# A minibinder along the strand and helices of a phosphatase

The surface covered by this 81-residue minibinder, on a phosphatase from Actinomycetes, consisted of a strand near the target's N terminus, the loop after it and the helices on either side. All structures and binding effects described here were computed, and none has been checked by experiment.

Target sequence: MPAPAETAVLFDVDGTLVDAVANQRGIWSTWAVRFGLDGDEAYSVALRTRPVETAAHFLPQADRADALEYFQRLEDDDVREGQYESFAGVDRLLHALEPGRWALVTANLRRRVEGRFRRLDLPVPLDLPVPQVIVDAEIPALSDAATDVLRFVG

Starting binder: MRMAVFLIVKRLEDGSFEVTIIVIFPDGSSRTRTVRLPGMTLEEFFEKILEIVEKIKKSFKDGDGEVLAELSPEEEEEEEE

A model of the two together, with the target as the first chain:
Amino acid sequence: MPAPAETAVLFDVDGTLVDAVANQRGIWSTWAVRFGLDGDEAYSVALRTRPVETAAHFLPQADRADALEYFQRLEDDDVREGQYESFAGVDRLLHALEPGRWALVTANLRRRVEGRFRRLDLPVPLDLPVPQVIVDAEIPALSDAATDVLRFVG
Amino acid sequence: MRMAVFLIVKRLEDGSFEVTIIVIFPDGSSRTRTVRLPGMTLEEFFEKILEIVEKIKKSFKDGDGEVLAELSPEEEEEEEE
Repeated sequence: MPAPAETAVLFDVDGTLVDAVANQRGIWSTWAVRFGLDGDEAYSVALRTRPVETAAHFLPQADRADALEYFQRLEDDDVREGQYESFAGVDRLLHALEPGRWALVTANLRRRVEGRFRRLDLPVPLDLPVPQVIVDAEIPALSDAATDVLRFVG
Repeated sequence: MRMAVFLIVKRLEDGSFEVTIIVIFPDGSSRTRTVRLPGMTLEEFFEKILEIVEKIKKSFKDGDGEVLAELSPEEEEEEEE
């Protein structure tokens, strides 16, 4: 029996609820090997860029689309088979909150976030209607990437 | 339109938590406050979040529209180094 959303908590995912740092490092290392690049160097650039920009930093134009597609496949595979965990206490917290009273803010694709949550046996509450004014005016600037993939506003 | 409160929670790279509290009043206007909670373990932070949610529920249930006043800035701002 969910009440109307008079109060809600919106959580960031990566680095707040899910610890996938080693996974991201491993993905970029695998990606780097495919293109003859150094894994540590690729990861260092990736920390400060979006994947399309990371590919552009290292590769000529002709290779960038394929490189980006390969990265996307590696990340999708990691959702299914990777080694990641939730931070201590997250499972208890999310189960203590009512399902209609929390949601996620993320730059990643819905299917990937849901996939990770299901593997971690965490509740999956990605459809919380929030007033448009929060999206448009009062939430401090979400990155362009976060705006492109967020689905918490109807 | 009813009063609504949203908390946006991010854990920062230094381990502190950034909480943005947005209150939306019945007339559609809003008020926003961002606080940073340093020096807190995840367990302590999660319990703090539950306390904040309970305070909001109690204030809203009693018809008190001053949720940010209920959450005193001094109780919400732990910006000590």

The binder's first strand paired with the target's strand, while its second strand and its helix met the flanking helices. Each step mutated the running best and was compared with it. Mutated residues are always the binder's, and target residues are identified as such.

## The sheet and the end of the helix

Step 1 combined I22->A in the second strand with V53->A and F60->M in the helix. I22 had rested against target I134 and E138, V53 had grazed target V9, and F60 had no lasting contact. The predicted effect was neutral. A22 only brushed target I134, A53 lost touch, and M60 reached target A5, so the losses were perhaps minor or offset.

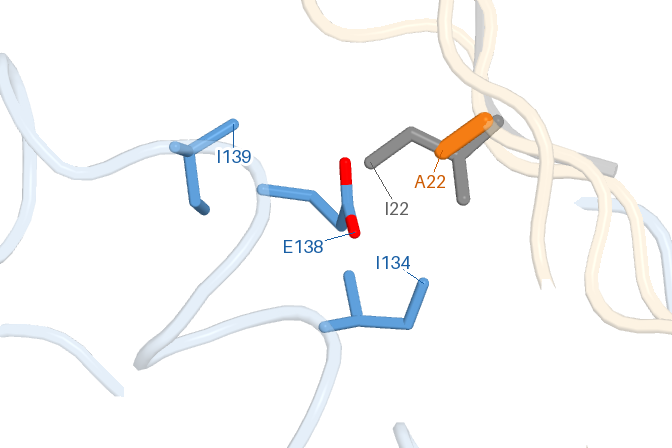
I22->A near target I134 and E138, with the old side chain gray, the new one orange and the target's residues blue. In every panel, a dashed line is a polar contact in that particular model; the description keeps to bonds found in a majority of the models.

Step 2 made V5->A and R11->T in the first strand and T32->I in the third. V5 had paired with the backbone of target E6 and A8, R11 had hydrogen-bonded through its backbone to target T16, and T32 had skimmed target E138. Predicted binding hardly moved. The backbone bonds survived, as they need no particular side chain, and T11 added hydrogen bonds to target G15 and T16.

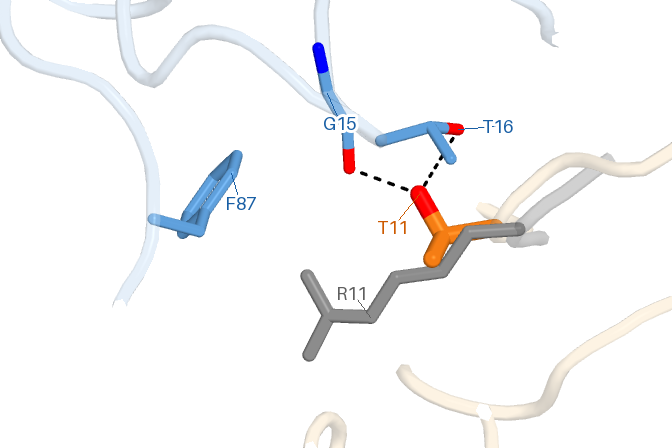
R11->T beside target G15, T16 and F87.

In step 3, R2->Y replaced a loop residue that had touched target P4 and formed a salt bridge with target E6. This had no appreciable predicted effect. Y2 still lay against target E6, suggesting that the charge pair contributed little.

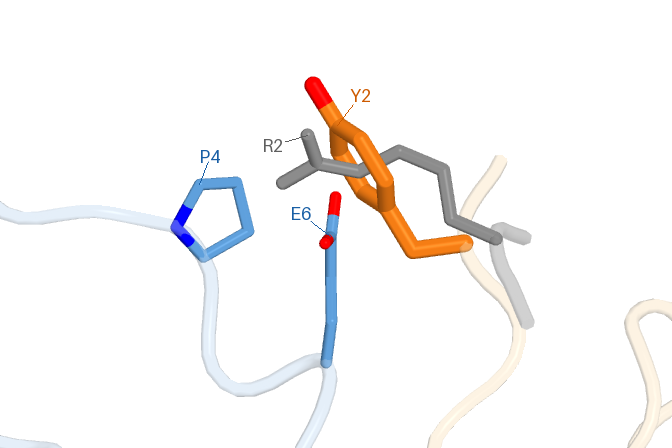
R2->Y with target P4 and E6.

Step 4 tried F60->K, at a helix position with no steady partner. Again the prediction was essentially unchanged. K60 found no partner either, and probably lay outside the working interface.

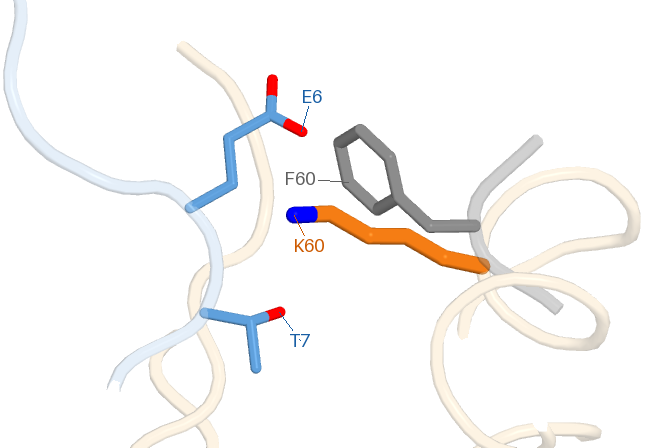
F60->K near target E6 and T7, with the old binder laid onto the new pose.

Step 5 brought E18->R in the second strand, K57->E in the helix and E81->Q at the tail. Only K57 had held a steady contact, a salt bridge with target E98. The predicted effect was positive, and all three mutations entered the running best. R18 hydrogen-bonded to the backbone of target A141, E57 touched target A5 and hydrogen-bonded to target T7, and Q81 grazed target V133. Binder K10 also gained a salt bridge with target D12. Arginine's long reach suits an exposed backbone carbonyl, but no mutation could be credited individually.

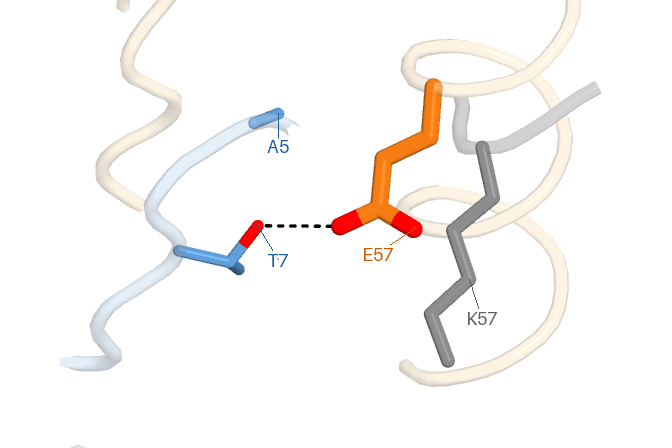
K57->E with target A5 and T7, the old binder laid onto the new pose.

## The paired strand and its neighbors

Step 6 joined I8->F, I22->L and L42->K. In the first strand, I8 had nestled among target L10, A137, E138 and A141. I22 had met target I134 and A137, and the helix residue L42 had brushed target A88 and V90. The predicted effect was negative. F8 traded target A137 and A141 for D12 and V105, L22 lost target A137, and K42 reached target F87. The ring may have fitted poorly against the target's helix.

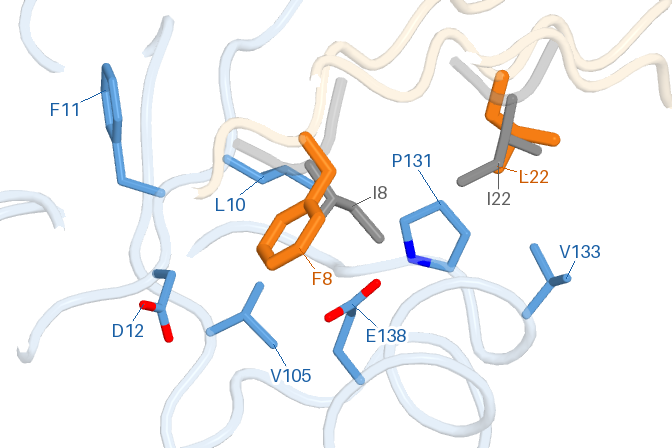
I8->F and I22->L among target L10, D12, V105 and E138.

Step 7 introduced V5->I, L7->Y and I49->G. Besides pairing their backbones, V5 and L7 had touched target T7 and V9, respectively, while I49 in the helix had grazed target V9. Together they had a negative predicted effect. The pairing persisted, but G49 touched nothing, binder K10 lost its salt bridge, and binder I24 left target I134. Glycine may have loosened the helix, or tyrosine crowded the strand.

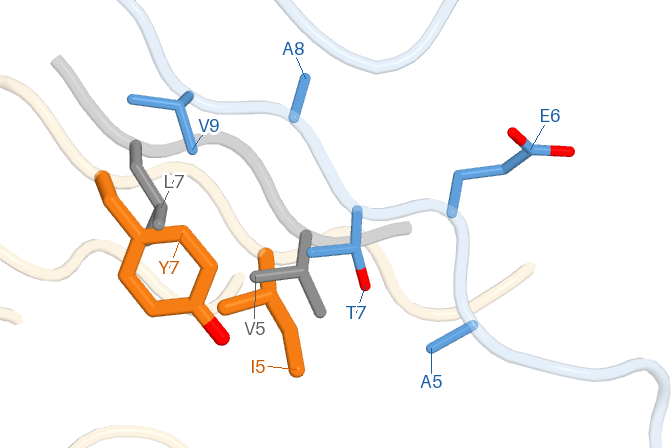
L7->Y and V5->I along the target's strand from A5 to V9.

Step 8 made V9->M, K10->Q and F60->Y. Binder V9 had paired with target L10 and D12 and leaned on target F11, K10 had engaged target D12 and L142, and F60 had skimmed target A3. The predicted effect was about nil, although the binder adopted a different pose. M9 now bonded through its backbone to target T16, while Q10 and Y60 had no steady contacts. The contacts did not explain why the prediction held up.

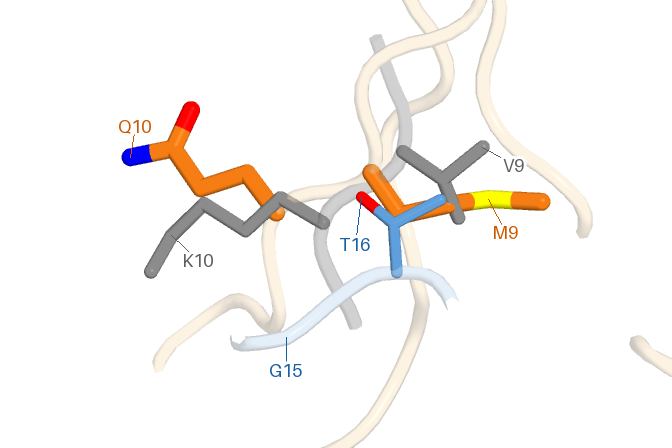
V9->M and K10->Q near target G15 and T16, with the old binder laid onto the new pose.

In step 9 came R18->Y, E43->R and Q81->L. R18 had bonded to target A141, E43 in the helix had formed a salt bridge with target R92, and Q81 had brushed target V133. The effect on predicted binding was negative. None of the replacements kept a steady contact, and binder K10 lost its salt bridge. Lost polar links were a plausible cause, and R43 also placed a positive charge near the target's arginine.

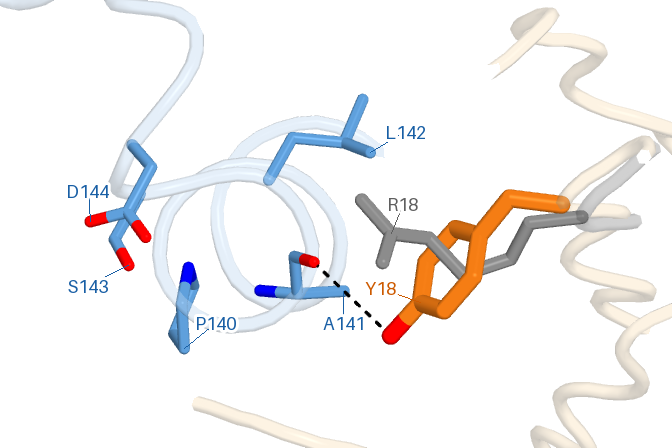
R18->Y beside the target's stretch from P140 to D144.

Step 10 tested F6->K alone. This first-strand phenylalanine had sat among target A8, V130, P131 and I134. The predicted effect was strongly negative. K6 only grazed target A8 and L10, the pose shifted, and binder I8, I22 and I24 each lost a contact. The ring had probably anchored a hydrophobic cluster, where lysine offered less nonpolar surface and a charge that is costly to bury.

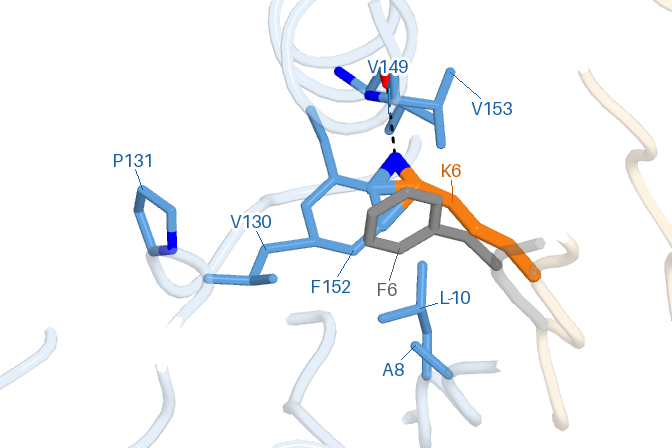
F6->K with target A8, L10, V130 and P131.

Step 11 combined I8->L, V9->N and L42->V. I8 had lain between target L10 and the helix bearing A137, binder V9 had paired with target L10 and D12, and L42 had skimmed target A88 and V90. A large negative effect was predicted. In a different pose, L8 met target D12 and L142, N9 bonded to target T16, and V42 brushed target F87 and A88. Losing two β-branched residues, which favor strands, may have unsettled the pairing, though step 8 had changed pose without penalty.

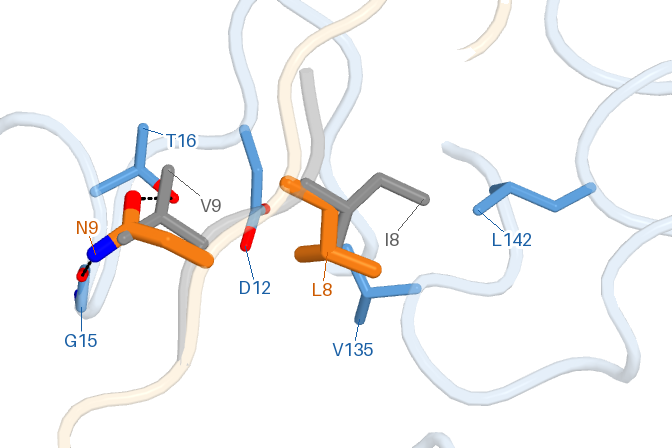
I8->L and V9->N near target D12, T16 and L142, with the old binder laid onto the new pose.

Step 12 made R11->I, I24->M and V53->S. R11 had held target T16, I24 in the second strand had covered target P131, V133 and I134, and V53 had touched target T7. Here too the predicted effect was strongly negative. The pose shifted, with I11 still at target T16, S53 only just reaching target T7, and M24 displaced to target L150. Since positions 11 and 53 had tolerated other replacements, losing the packing of I24 was a likely, though unisolated, cause.

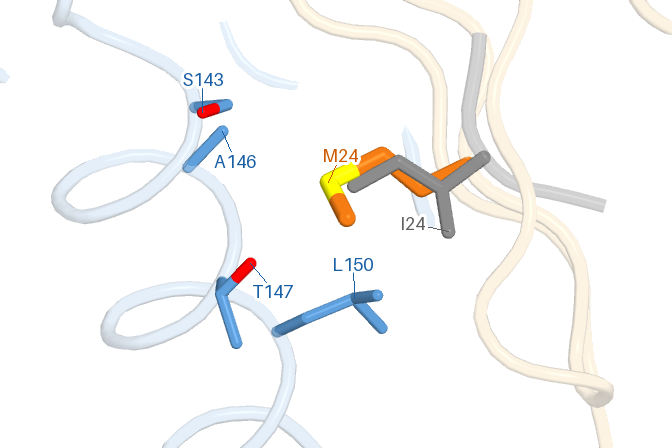
I24->M near target T147 and L150, with the old binder laid onto the new pose.

Step 13 brought together L7->F, I8->V and E43->R. L7 had touched target V9, I8 had spanned target L10, A137, E138 and A141, and E43 had paired with target R92. The predicted effect came out negative. F7 preserved the leucine's contacts, but the shorter V8 missed target A137 and A141, and R43 made no salt bridge. Thinner packing and the charge reversal could both have contributed.

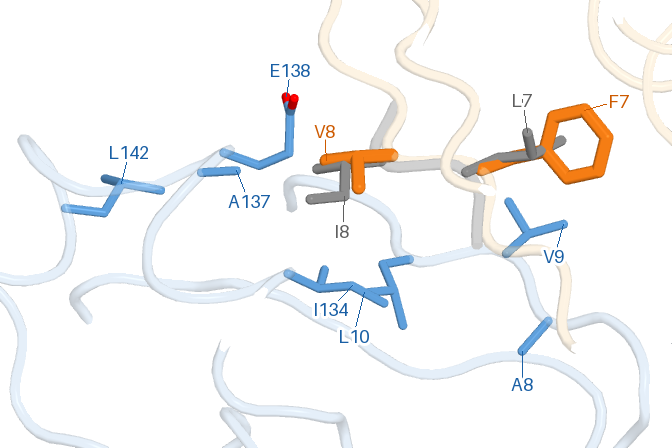
I8->V and L7->F with target V9, L10, A137 and E138.

## Around the target's G15 and T16 loop

Step 14 tried R11->N, R18->H and K61->R. R11 had bonded to target T16, R18 to target A141, and K61 had grazed target P2. The combination's predicted effect was negative. N11 kept its backbone bond and added one to target G15, but H18 and R61 had no steady contacts, and binder K10 lost its salt bridge. As in step 9, a shorter residue at 18 missed the target's backbone, which may have mattered.

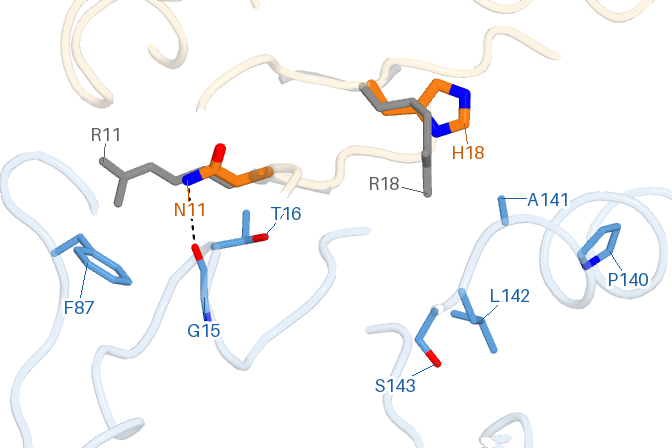
R11->N and R18->H with target G15, T16 and A141.

Step 15 changed the first strand with L7->T, V9->R and R11->V. The old residues had made backbone bonds to target A8, L10, D12 and T16, and touched target V9 and F11. The predicted effect was negative and large. The binder took a different pose, in which T7 paired only with target L10, R9 bonded to target G15, and V11 made no steady contact. Polar replacements on this hydrophobic face probably helped undo the pairing.

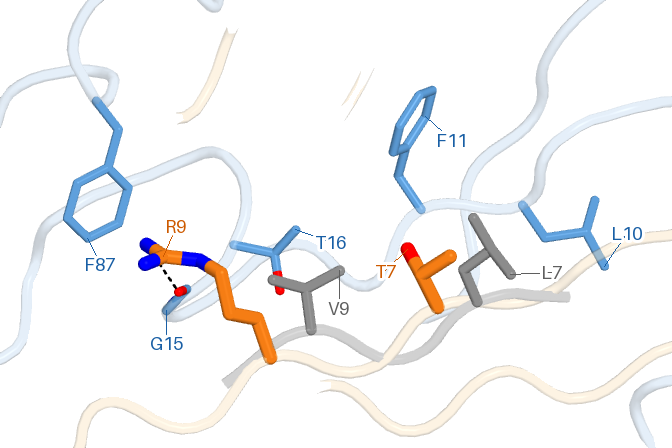
L7->T and V9->R near target L10, F11 and G15, with the old binder laid onto the new pose.

Step 16 combined F6->K with L7->M and Q81->F. F6 had occupied the patch around target P131, L7 had touched target V9, and Q81 had skimmed target V133. A sharply negative effect was predicted. M7 retained the leucine's contacts and F81 had none, while K6 met only target L10 and the pose shifted. Binder I8, I22 and I24 lost the same contacts as in step 10, so the lysine was probably enough to explain the result.

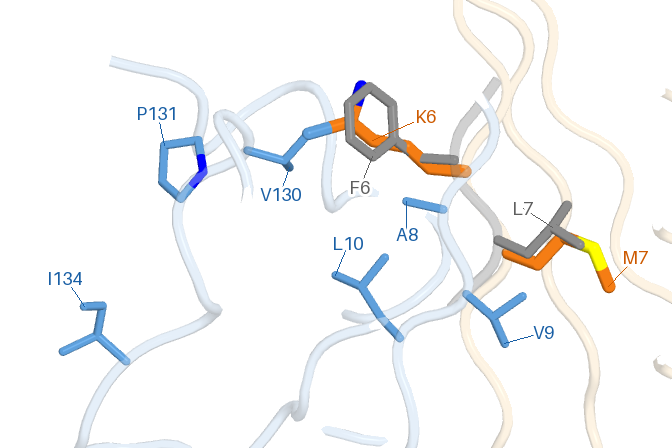
F6->K and L7->M with target V9, L10, P131 and I134.

Step 17 made the single mutation L42->H, where leucine had only brushed target A88 and V90. Its predicted effect was positive, and H42 joined the running best. The histidine hydrogen-bonded to the backbone of target G15 and lay against target T16 and F87. As the pose shifted, binder F46 gained target L17 and G89, and binder V9 reached target V9. A flat ring that can also donate a hydrogen bond seemed to suit this partly polar corner.

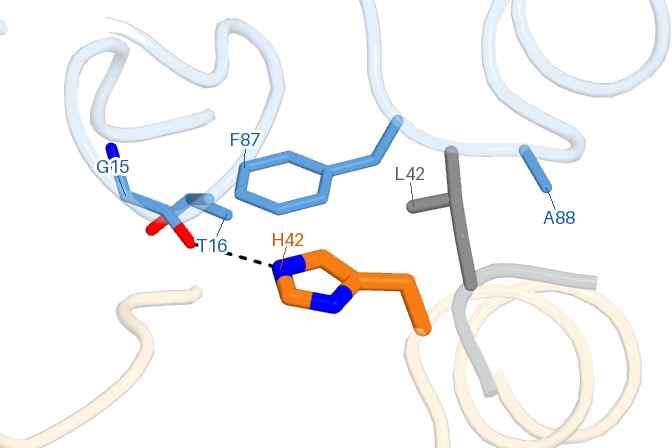
L42->H with target G15, T16 and F87, the old binder laid onto the new pose.

Step 18 made R11->Y, L12->T and E13->N at the end of the first strand. R11 had rested on target G15 and T16, L12 had no steady partner, and E13 had sat near the like charge of target D144. The predicted effect was negligible, so these mutations were not kept. Y11 preserved the arginine's contacts, T12 grazed target D144, and N13 hydrogen-bonded to it. The apparent repulsion had perhaps cost little at this edge.

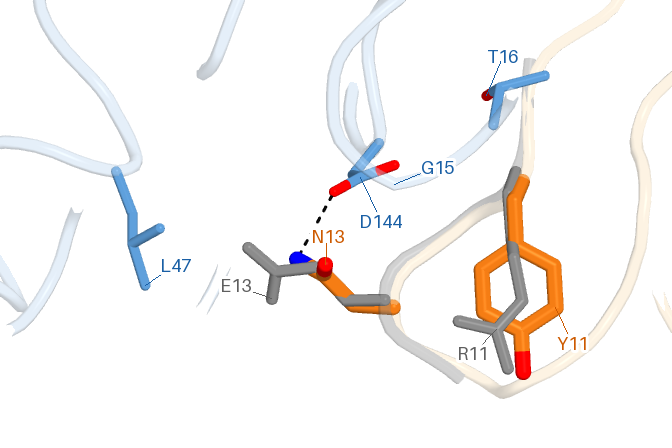
R11->Y and E13->N with target G15, T16 and D144.

## The whole interface

The overall best was the design from step 17, carrying E18->R, L42->H, K57->E and E81->Q. Its predicted binding was far better than the starting design's, and its interface was modeled with confidence. In that model, R18 bonded to the backbone of target A141 and S143, while binder E47 and E57 formed salt bridges with target R92 and R101, respectively.

Final binder: MRMAVFLIVKRLEDGSFRVTIIVIFPDGSSRTRTVRLPGMTHEEFFEKILEIVEKIEKSFKDGDGEVLAELSPEEEEEEEQ

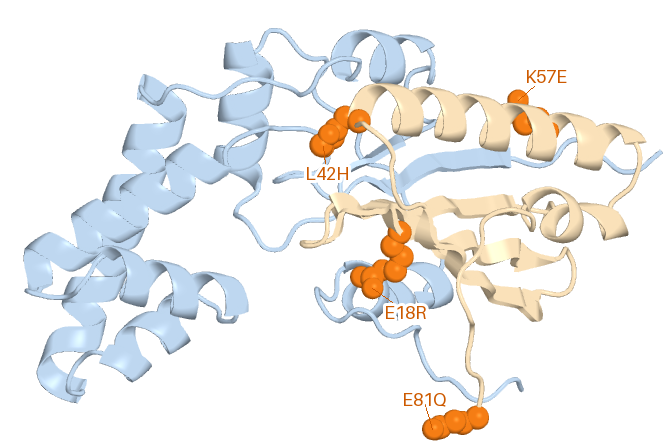
The final complex, with the target pale blue, the binder pale orange and the side chains that differ from the start shown as orange spheres.

The predictions favored a binder strand paired through positions 5, 7 and 9 with the target's backbone from E6 to D12. The clearest side-chain preference was for the hydrophobic ring of F6 against target A8, V130, P131 and I134. Isoleucine at binder positions 8 and 24 and the nonpolar L7 and V9 also appeared favorable, though that evidence came from combined mutations. Binder F46 and L50 covered the target's helix around L93 but were never varied.

At the rim, the predictions favored histidine at binder position 42, beside target G15 and F87, and less directly arginine at 18 and an acidic helix face toward target R92 and R101. Binder positions 2, 11 and 60 allowed some freedom. The predictions argued most firmly against lysine at position 6, and more tentatively against resizing I8, placing polar residues at 7 and 9, or putting arginine at 43 opposite the target's R92.